The target was the transcription and mRNA export factor ENY2 from flowering plants (Mesangiospermae), possibly a single domain of it.

Target sequence: MLGYWLIESGEKERLMELLRERLIECGWRDEMKALCRSFTKKKGRENVTVDDLVQVITPKGRASVPDSVKAELLQRIRSFLASAAL

Starting minibinder: MSKKKKFKKAIKIFIYRLEKQLEEWLAIALEVEKAIDEEEEEDEEEKGDKKKIIDKLVLGILENLLDSIIILFLLDDDDDFIEDFFEDFFEDED

Predicted structure:
């Protein structure tokens, strides 16, 4: 599988590490931690599921990523696809 | 097994589903990319349509990676976030 090759080549891990580093630099992780804590207090810890947490945090997480970080990642994805197609 | 460990397992299953979705989208994107490279198809309009499909797939791959990092953040053992976040809440009943 070609998607399997992305994981086997280590490129997914490199992209994820880049994204993690950029997001730490802009304070994104601290913002997500605060969001998770706020949501859990409002809903009550007994009522929080993984699905609830995921559905709450992913829209805000995506919106909080700077455009420059998204652009860098898009360029890396396109470069990987062009290289793998050869 | 503690309740937080069950929660971590559920997160890992969600990550696995995201990885399978990523593999599928990458495979489709590569097939379309190779089709663009092989030759001129019928006309320039159809070639432009394939490039628009690639753009949409690349955006979907980006969103998959963003979702993955958001959810993997919940499992970050280096920061102990999930253990601190849920330990006080899941163990009150002991």
């Amino acid at each position: 599988m070609l998607g399997y090759w992305l994981i086997e080549s280590g490129e997914k891990e490199r992209l994820m590490e880049l994204l993690r580093e950029r997001l730490i630099e802009c304070g994104w992780r601290d913002e997500m931690k605060a969001l998770c804590r706020s949501f859990t207090k409002k809903k009550g810890r007994e009522n929080v599921t993984v699905d609830d947490l995921v559905q709450v945090i992913t829209p805000k997480g995506r919106a909080s990523v700077p455009d420059s970080v998204k652009a860098e990642l898009l360029q890396r994805i396109r470069s990987f696809l062009a290289s793998a197609a050869l | 097994m503690s309740k937080k460990k069950k929660f971590k397992k559920a997160i890992k299953i969600f990550i696995y589903r995201l990885e399978k979705q990523l593999e599928e989208w990458l495979a489709i994107a590569l097939e379309v990319e190779k089709a663009i490279d092989e030759e001129e198809e019928e006309d320039e309009e159809e070639k432009g349509d394939k490039k628009k499909i690639i753009d949409k797939l690349v955006l979907g791959i980006l969103e998959n990676l963003l979702d993955s990092i958001i959810i993997l953040f919940l499992l970050d053992d280096d920061d102990d976030f999930i253990e601190d976040f849920f330990e006080d809440f899941f163990e009150d009943e002991d």

All structures, and every verdict on whether a mutation strengthened, weakened or preserved binding, came from computation rather than measurement.

The first step combined V58I, I70S and L74Y in the binder's second helix, and the variant badly underperformed the starting design in silico. Originally, Val58 lay against the target's Ile77 and Arg78, Ile70 against its Trp28, Ile57, Thr58 and Gly61, and Leu74 against its Leu53 and Ile57. The variant could not be placed reliably on the target. Enlarging two nonpolar side chains while making another small and polar may have spoiled the fit, but no single mutation could be blamed. The starting design remained the incumbent.

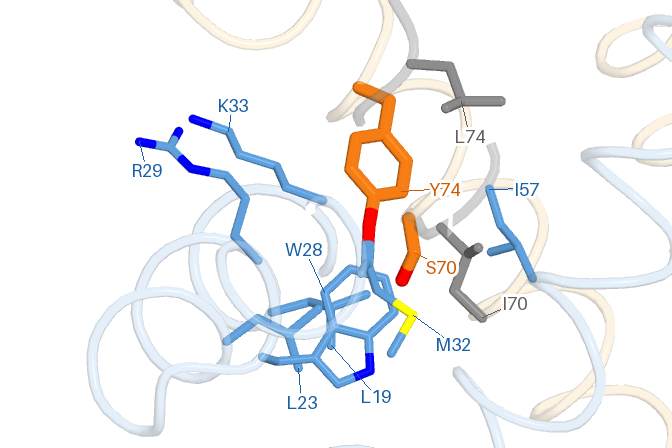
I70S and L74Y near the target's Trp28, Met32 and Ile57, with old side chains in gray, new ones in orange and target residues in blue. Dashes in these pictures mark polar contacts in a single prediction; the text goes by what most predictions agree on, which may be fewer bonds.

Next came F73L, L74F and F85Y, which together were predicted to bind far more weakly and were dropped. Binder Phe73 had spanned the target's Arg29, Met32 and Lys33, whereas leucine reached only Trp28. Phenylalanine at 74 kept target Ile57 but traded Leu53 for Cys36. In the third helix, Tyr85 hydrogen-bonded to target Thr40 and met Cys36 and Leu53, giving up Arg37. The new hydrogen bond apparently could not offset the rearranged packing.

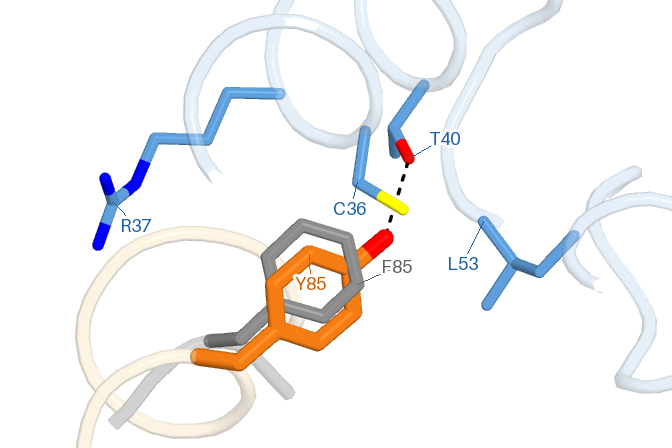
F85Y beside the target's Cys36, Arg37, Thr40 and Leu53.

With D55E, I61V and F86L, the binder underperformed the incumbent in silico, and this variant was also set aside. Glu55 preserved the salt bridge to the target's Arg78, and Val61 still met its Ile77. Leu86 lost the faint contact that phenylalanine had made with target Leu53. Such similar contacts did little to explain the decline.

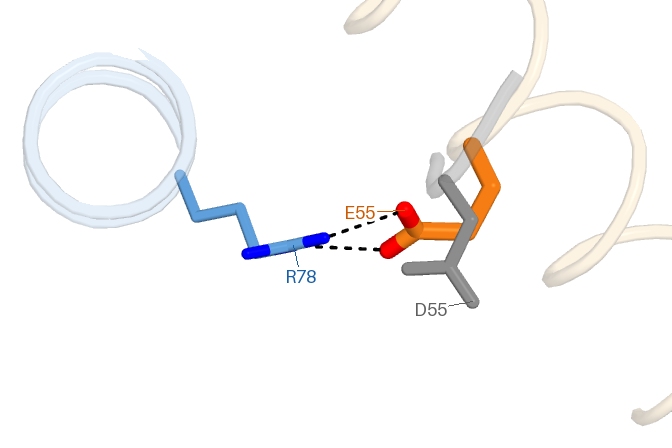
D55E and the target's Arg78.

Taken alone, F86L left predicted binding about the same and was not adopted. Leucine again made no lasting contact in place of the ring's glancing one with target Leu53, while binder Ile69 picked up target Leu23. The previous loss therefore probably involved D55E, I61V or an effect of the combination.

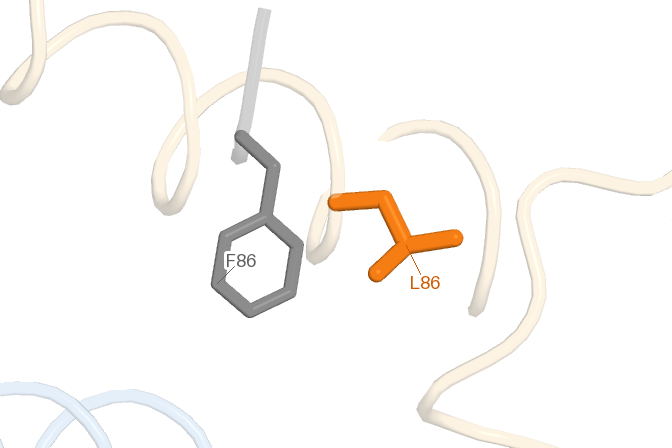
F86L, with the old binder laid onto the new pose and no target residue near enough to draw.

The fifth step, S68V with D79I and F81Q, was predicted to bind much more weakly than the incumbent, which stayed. Binder Ser68 had touched the target's Met16, Asp79 in the loop had formed salt bridges with its Arg29 and Lys33, and Phe81 had covered its Lys33, Cys36 and Arg37. No trustworthy binding arrangement emerged for the variant. Removing both a complementary charge and an aromatic ring from this basic patch was a plausible cause, though the valine could also have contributed.

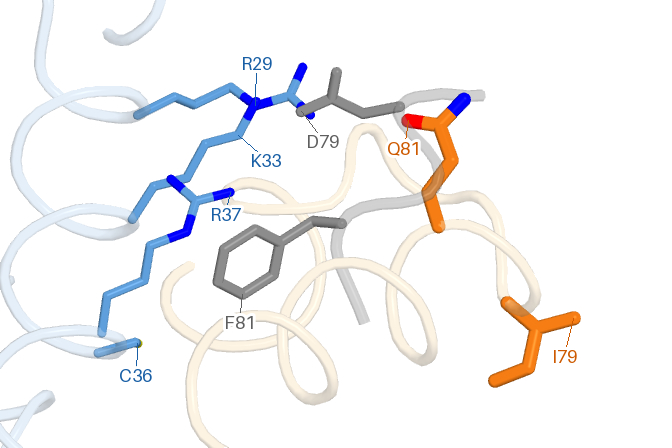
D79I and F81Q near the target's Arg29, Lys33, Cys36 and Arg37, with the variant laid onto the earlier design's pose.

F89L, in the binder's third helix, performed on a par with the incumbent in silico and was not kept. Like phenylalanine, leucine rested against the target's Arg45 and held a backbone hydrogen bond to it, and it also reached Thr40. Elsewhere, binder Ile69 gained target Leu23 and binder Phe85 gained target Leu53. A backbone bond needs no particular side chain, which may explain why the ring was dispensable.

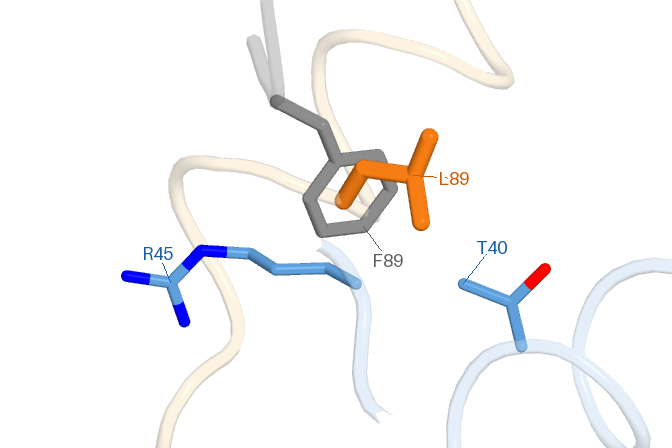
F89L beside the target's Thr40 and Arg45.

The single mutation L66F was predicted to weaken binding sharply and was discarded. Leu66, in the binder's second helix, had nestled among the target's Leu19, Arg62 and Val65, but with phenylalanine there was no dependable model of the complex. Since both residues are hydrophobic, shape was the likelier problem: this site seemed unable to accommodate a broad, rigid ring.

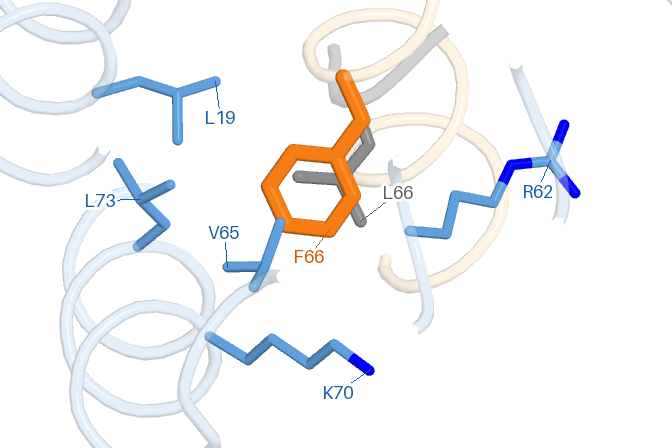
L66F among the target's Leu19, Arg62, Val65, Lys70 and Leu73.

A variant carrying E19W, V58I and L65W likewise underperformed by a wide margin in silico, leaving the incumbent in place. Glu19, in the binder's first helix, had paired with the target's Lys12. Binder Leu65 had fitted against target Leu15, Met16 and Ile77, and Val58 against Ile77 and Arg78. The variant's position on the target was uncertain. Lost charge pairing or crowding by tryptophan could have been responsible, and V58I, shared with the first step, was also suspect.

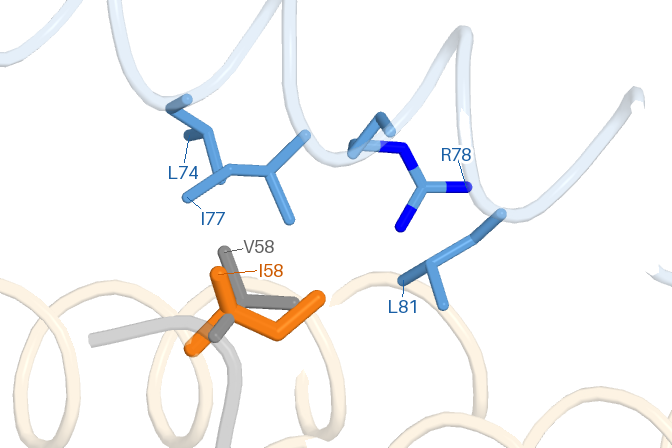
V58I near the target's Leu74, Ile77, Arg78 and Leu81.

In the ninth step, I70T outperformed the starting design in silico and became the incumbent. Threonine retained isoleucine's contacts with the target's Trp28, Ile57 and Thr58, but not with Gly61. Binder Ile69 gained target Leu23 and binder Ile71 gained target Thr58, while binder Ile11 lost target Val50. A smaller side chain that was still beta-branched may have let the second helix settle more comfortably. Serine, tried earlier, lacks threonine's methyl group, but its companion mutations prevented a fair comparison.

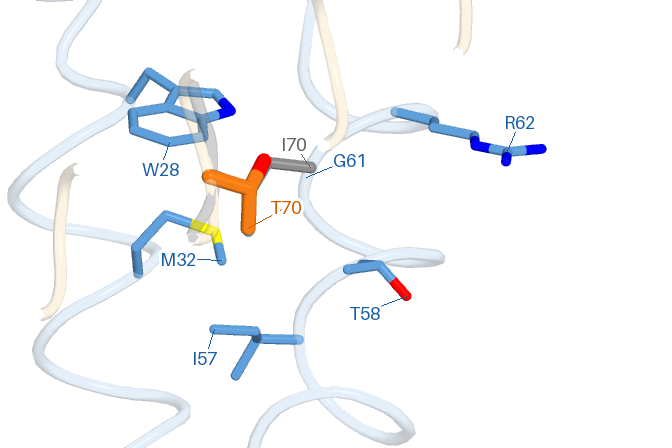
I70T among the target's Trp28, Met32, Ile57, Thr58, Gly61 and Arg62.

On that background, L74Y was predicted to bind more weakly and was rejected. Leucine had sat firmly against the target's Leu53 and Ile57, whereas tyrosine only grazed these and Cys36. Binder Phe89 gained target Val48, but in the first helix Ala10 lost target Val50, and Phe14 lost Val50 and Asp51. The bulkier ring seemed to fit poorly and disturb neighboring packing, consistent with both earlier variants that had an aromatic residue at 74.

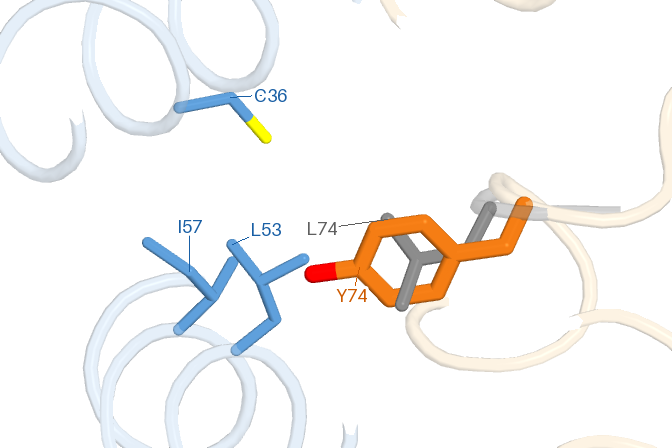
L74Y beside the target's Cys36, Leu53 and Ile57.

E87P made no appreciable difference to predicted binding, so the incumbent stood. Glu87, in the binder's third helix, had no persistent partner, while proline leaned against the target's Arg45. Binder Phe89 lost that same arginine, and binder Leu22 and Phe73 gained target Ile7 and Arg29, respectively. Proline often disrupts helices, but it may have been tolerated this close to the chain's end.

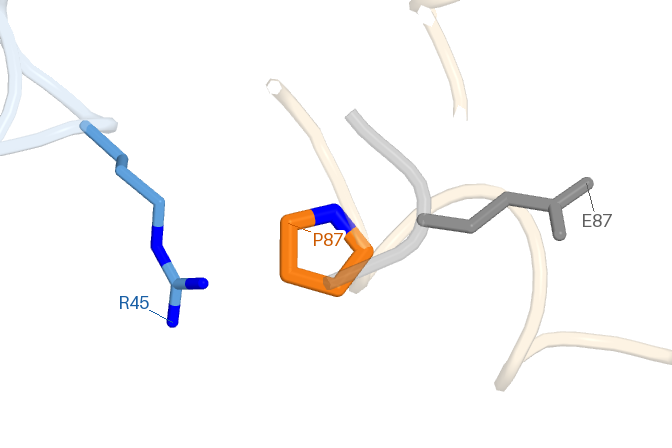
E87P and the target's Arg45.

The binder with E33A matched the incumbent in silico without replacing it. Glu33, in the first helix, had rested against the target's Ala85, which alanine only brushed. The glutamate had formed no salt bridge, and its contact near the target's C-terminus appeared to contribute little.

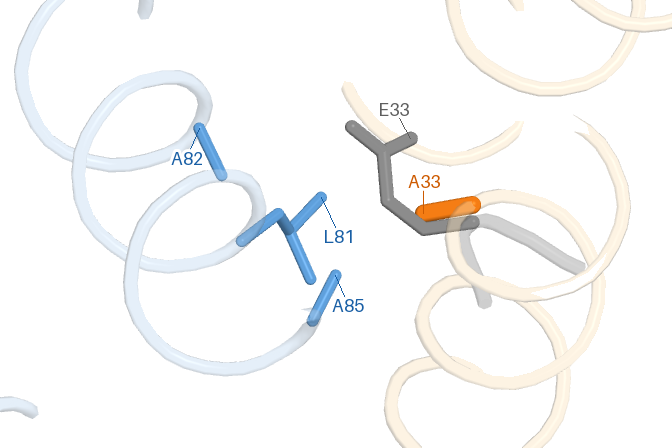
E33A near the target's Leu81, Ala82 and Ala85.

Together, E19D, L59E and I69E were predicted to bind far more weakly and went no further. Binder Glu19 had made the salt bridge to target Lys12, Leu59 had met target Leu74, and Ile69 had lain across target Met16, Leu19, Arg20 and Leu23. The variant yielded no credible docked structure. Burying carboxylates against mostly nonpolar surfaces is costly and offered the simplest explanation, although the shorter acid at 19 could not be cleared.

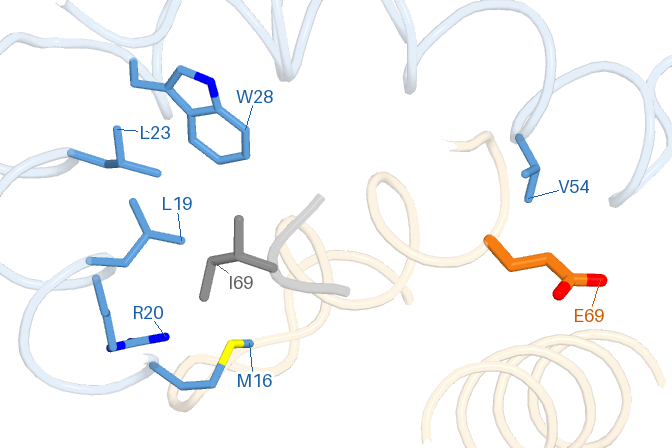
I69E near the target's Met16, Leu19, Arg20 and Leu23, with the variant laid onto the earlier design's pose.

For D37N, F73Y and D79E, predicted binding was essentially unchanged, and none was carried forward from this step. At the end of the binder's first helix, Asn37 skimmed the target's Ala85, as aspartate had, and also Leu86. Tyr73 met target Arg29 instead of Trp28, Met32 and Lys33. Glu79 did not sustain aspartate's salt bridges to target Arg29 and Lys33. Those bridges thus seemed dispensable here, unless another mutation compensated.

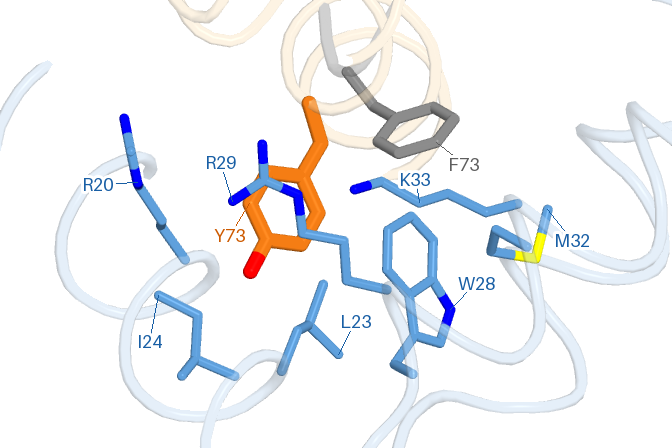
F73Y near the target's Trp28, Arg29, Met32 and Lys33.

D37N returned alongside L66M and F85H, and this combination outperformed the incumbent in silico, taking its place. Asn37 again only skimmed the target's Ala85 and Leu86. Met66 kept target Arg62 and Val65 and exchanged Leu19 for Lys70, perhaps because a flexible chain could adapt where phenylalanine could not. His85 retained target Arg37 but released Cys36 and Thr40. Binder Phe86 took up target Cys36, Phe89 moved from target Arg45 to Val48, and Asp79 lost its bridge to target Arg29. Asparagine's marginal contacts made the other two mutations likelier contributors, but none was tested alone.

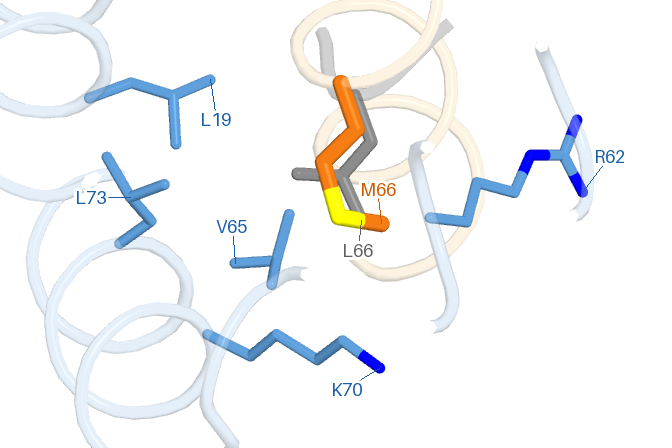
L66M among the target's Leu19, Arg62, Val65, Lys70 and Leu73.

L26V, in the binder's first helix, neither raised nor lowered predicted binding appreciably and was not retained. Leucine had contacted the target's Leu6, whereas the shorter valine only grazed Leu81. Binder Glu33 meanwhile gained target Ala82. The contact with Leu6 was apparently not critical.

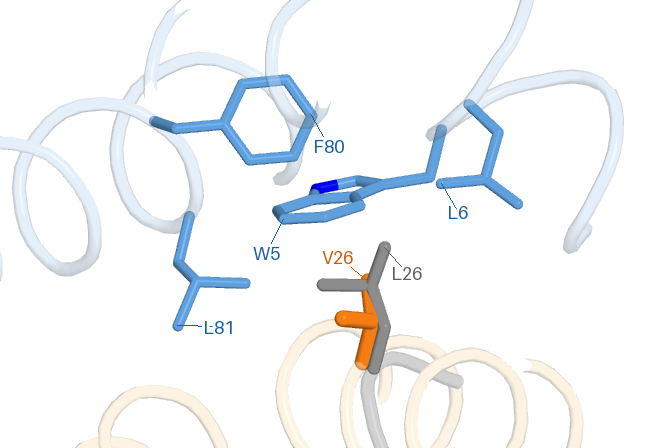
L26V near the target's Trp5, Leu6, Phe80 and Leu81.

The best design overall carried D37N, L66M, I70T and F85H. It was predicted to bind far more tightly than the starting design, with a confidently modelled interface.

Final minibinder: MSKKKKFKKAIKIFIYRLEKQLEEWLAIALEVEKAINEEEEEDEEEKGDKKKIIDKLVLGILENLMDSITILFLLDDDDDFIEDHFEDFFEDED

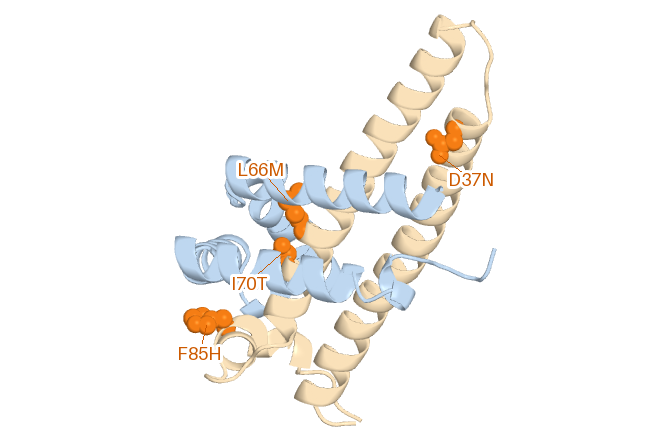
The final complex, with the target in pale blue, the binder in pale orange and side chains that differ from the start as orange spheres.

For this target, the predictions favored a closely fitted, largely nonpolar second helix in the binder. Val58, Ile61, Leu62, Leu65 and Ile69 covered a surface that included the target's Leu15, Met16, Leu19, Leu73, Leu74 and Ile77, although none of these binder positions was mutated alone. The clearest preferences were threonine over isoleucine at 70, beside target Trp28 and Ile57, leucine over tyrosine at 74, and a flexible aliphatic chain, leucine or methionine, at 66.

Around that core, the best model placed binder Phe7 and Phe14 against target Val50 and Val54, respectively, and binder Phe73, Phe81 and His85 along the stretch from target Trp28 to Arg37. Acidic binder residues met the target's basic ones: Glu19 with Lys12, Asp55 with Arg78, Glu63 and Asp67 with Arg62, Asp76 with Arg29, and Asp79 with Lys33. None of these pairs was shown to be essential. Binder positions 26, 33, 86, 87 and 89 each tolerated a substitution without predicted gain. The predictions argued most directly against aromatic rings at 66 and 74 and, with less certainty because the mutations came in groups, against extra bulk at 58 and 65 or acidic side chains at 59 and 69.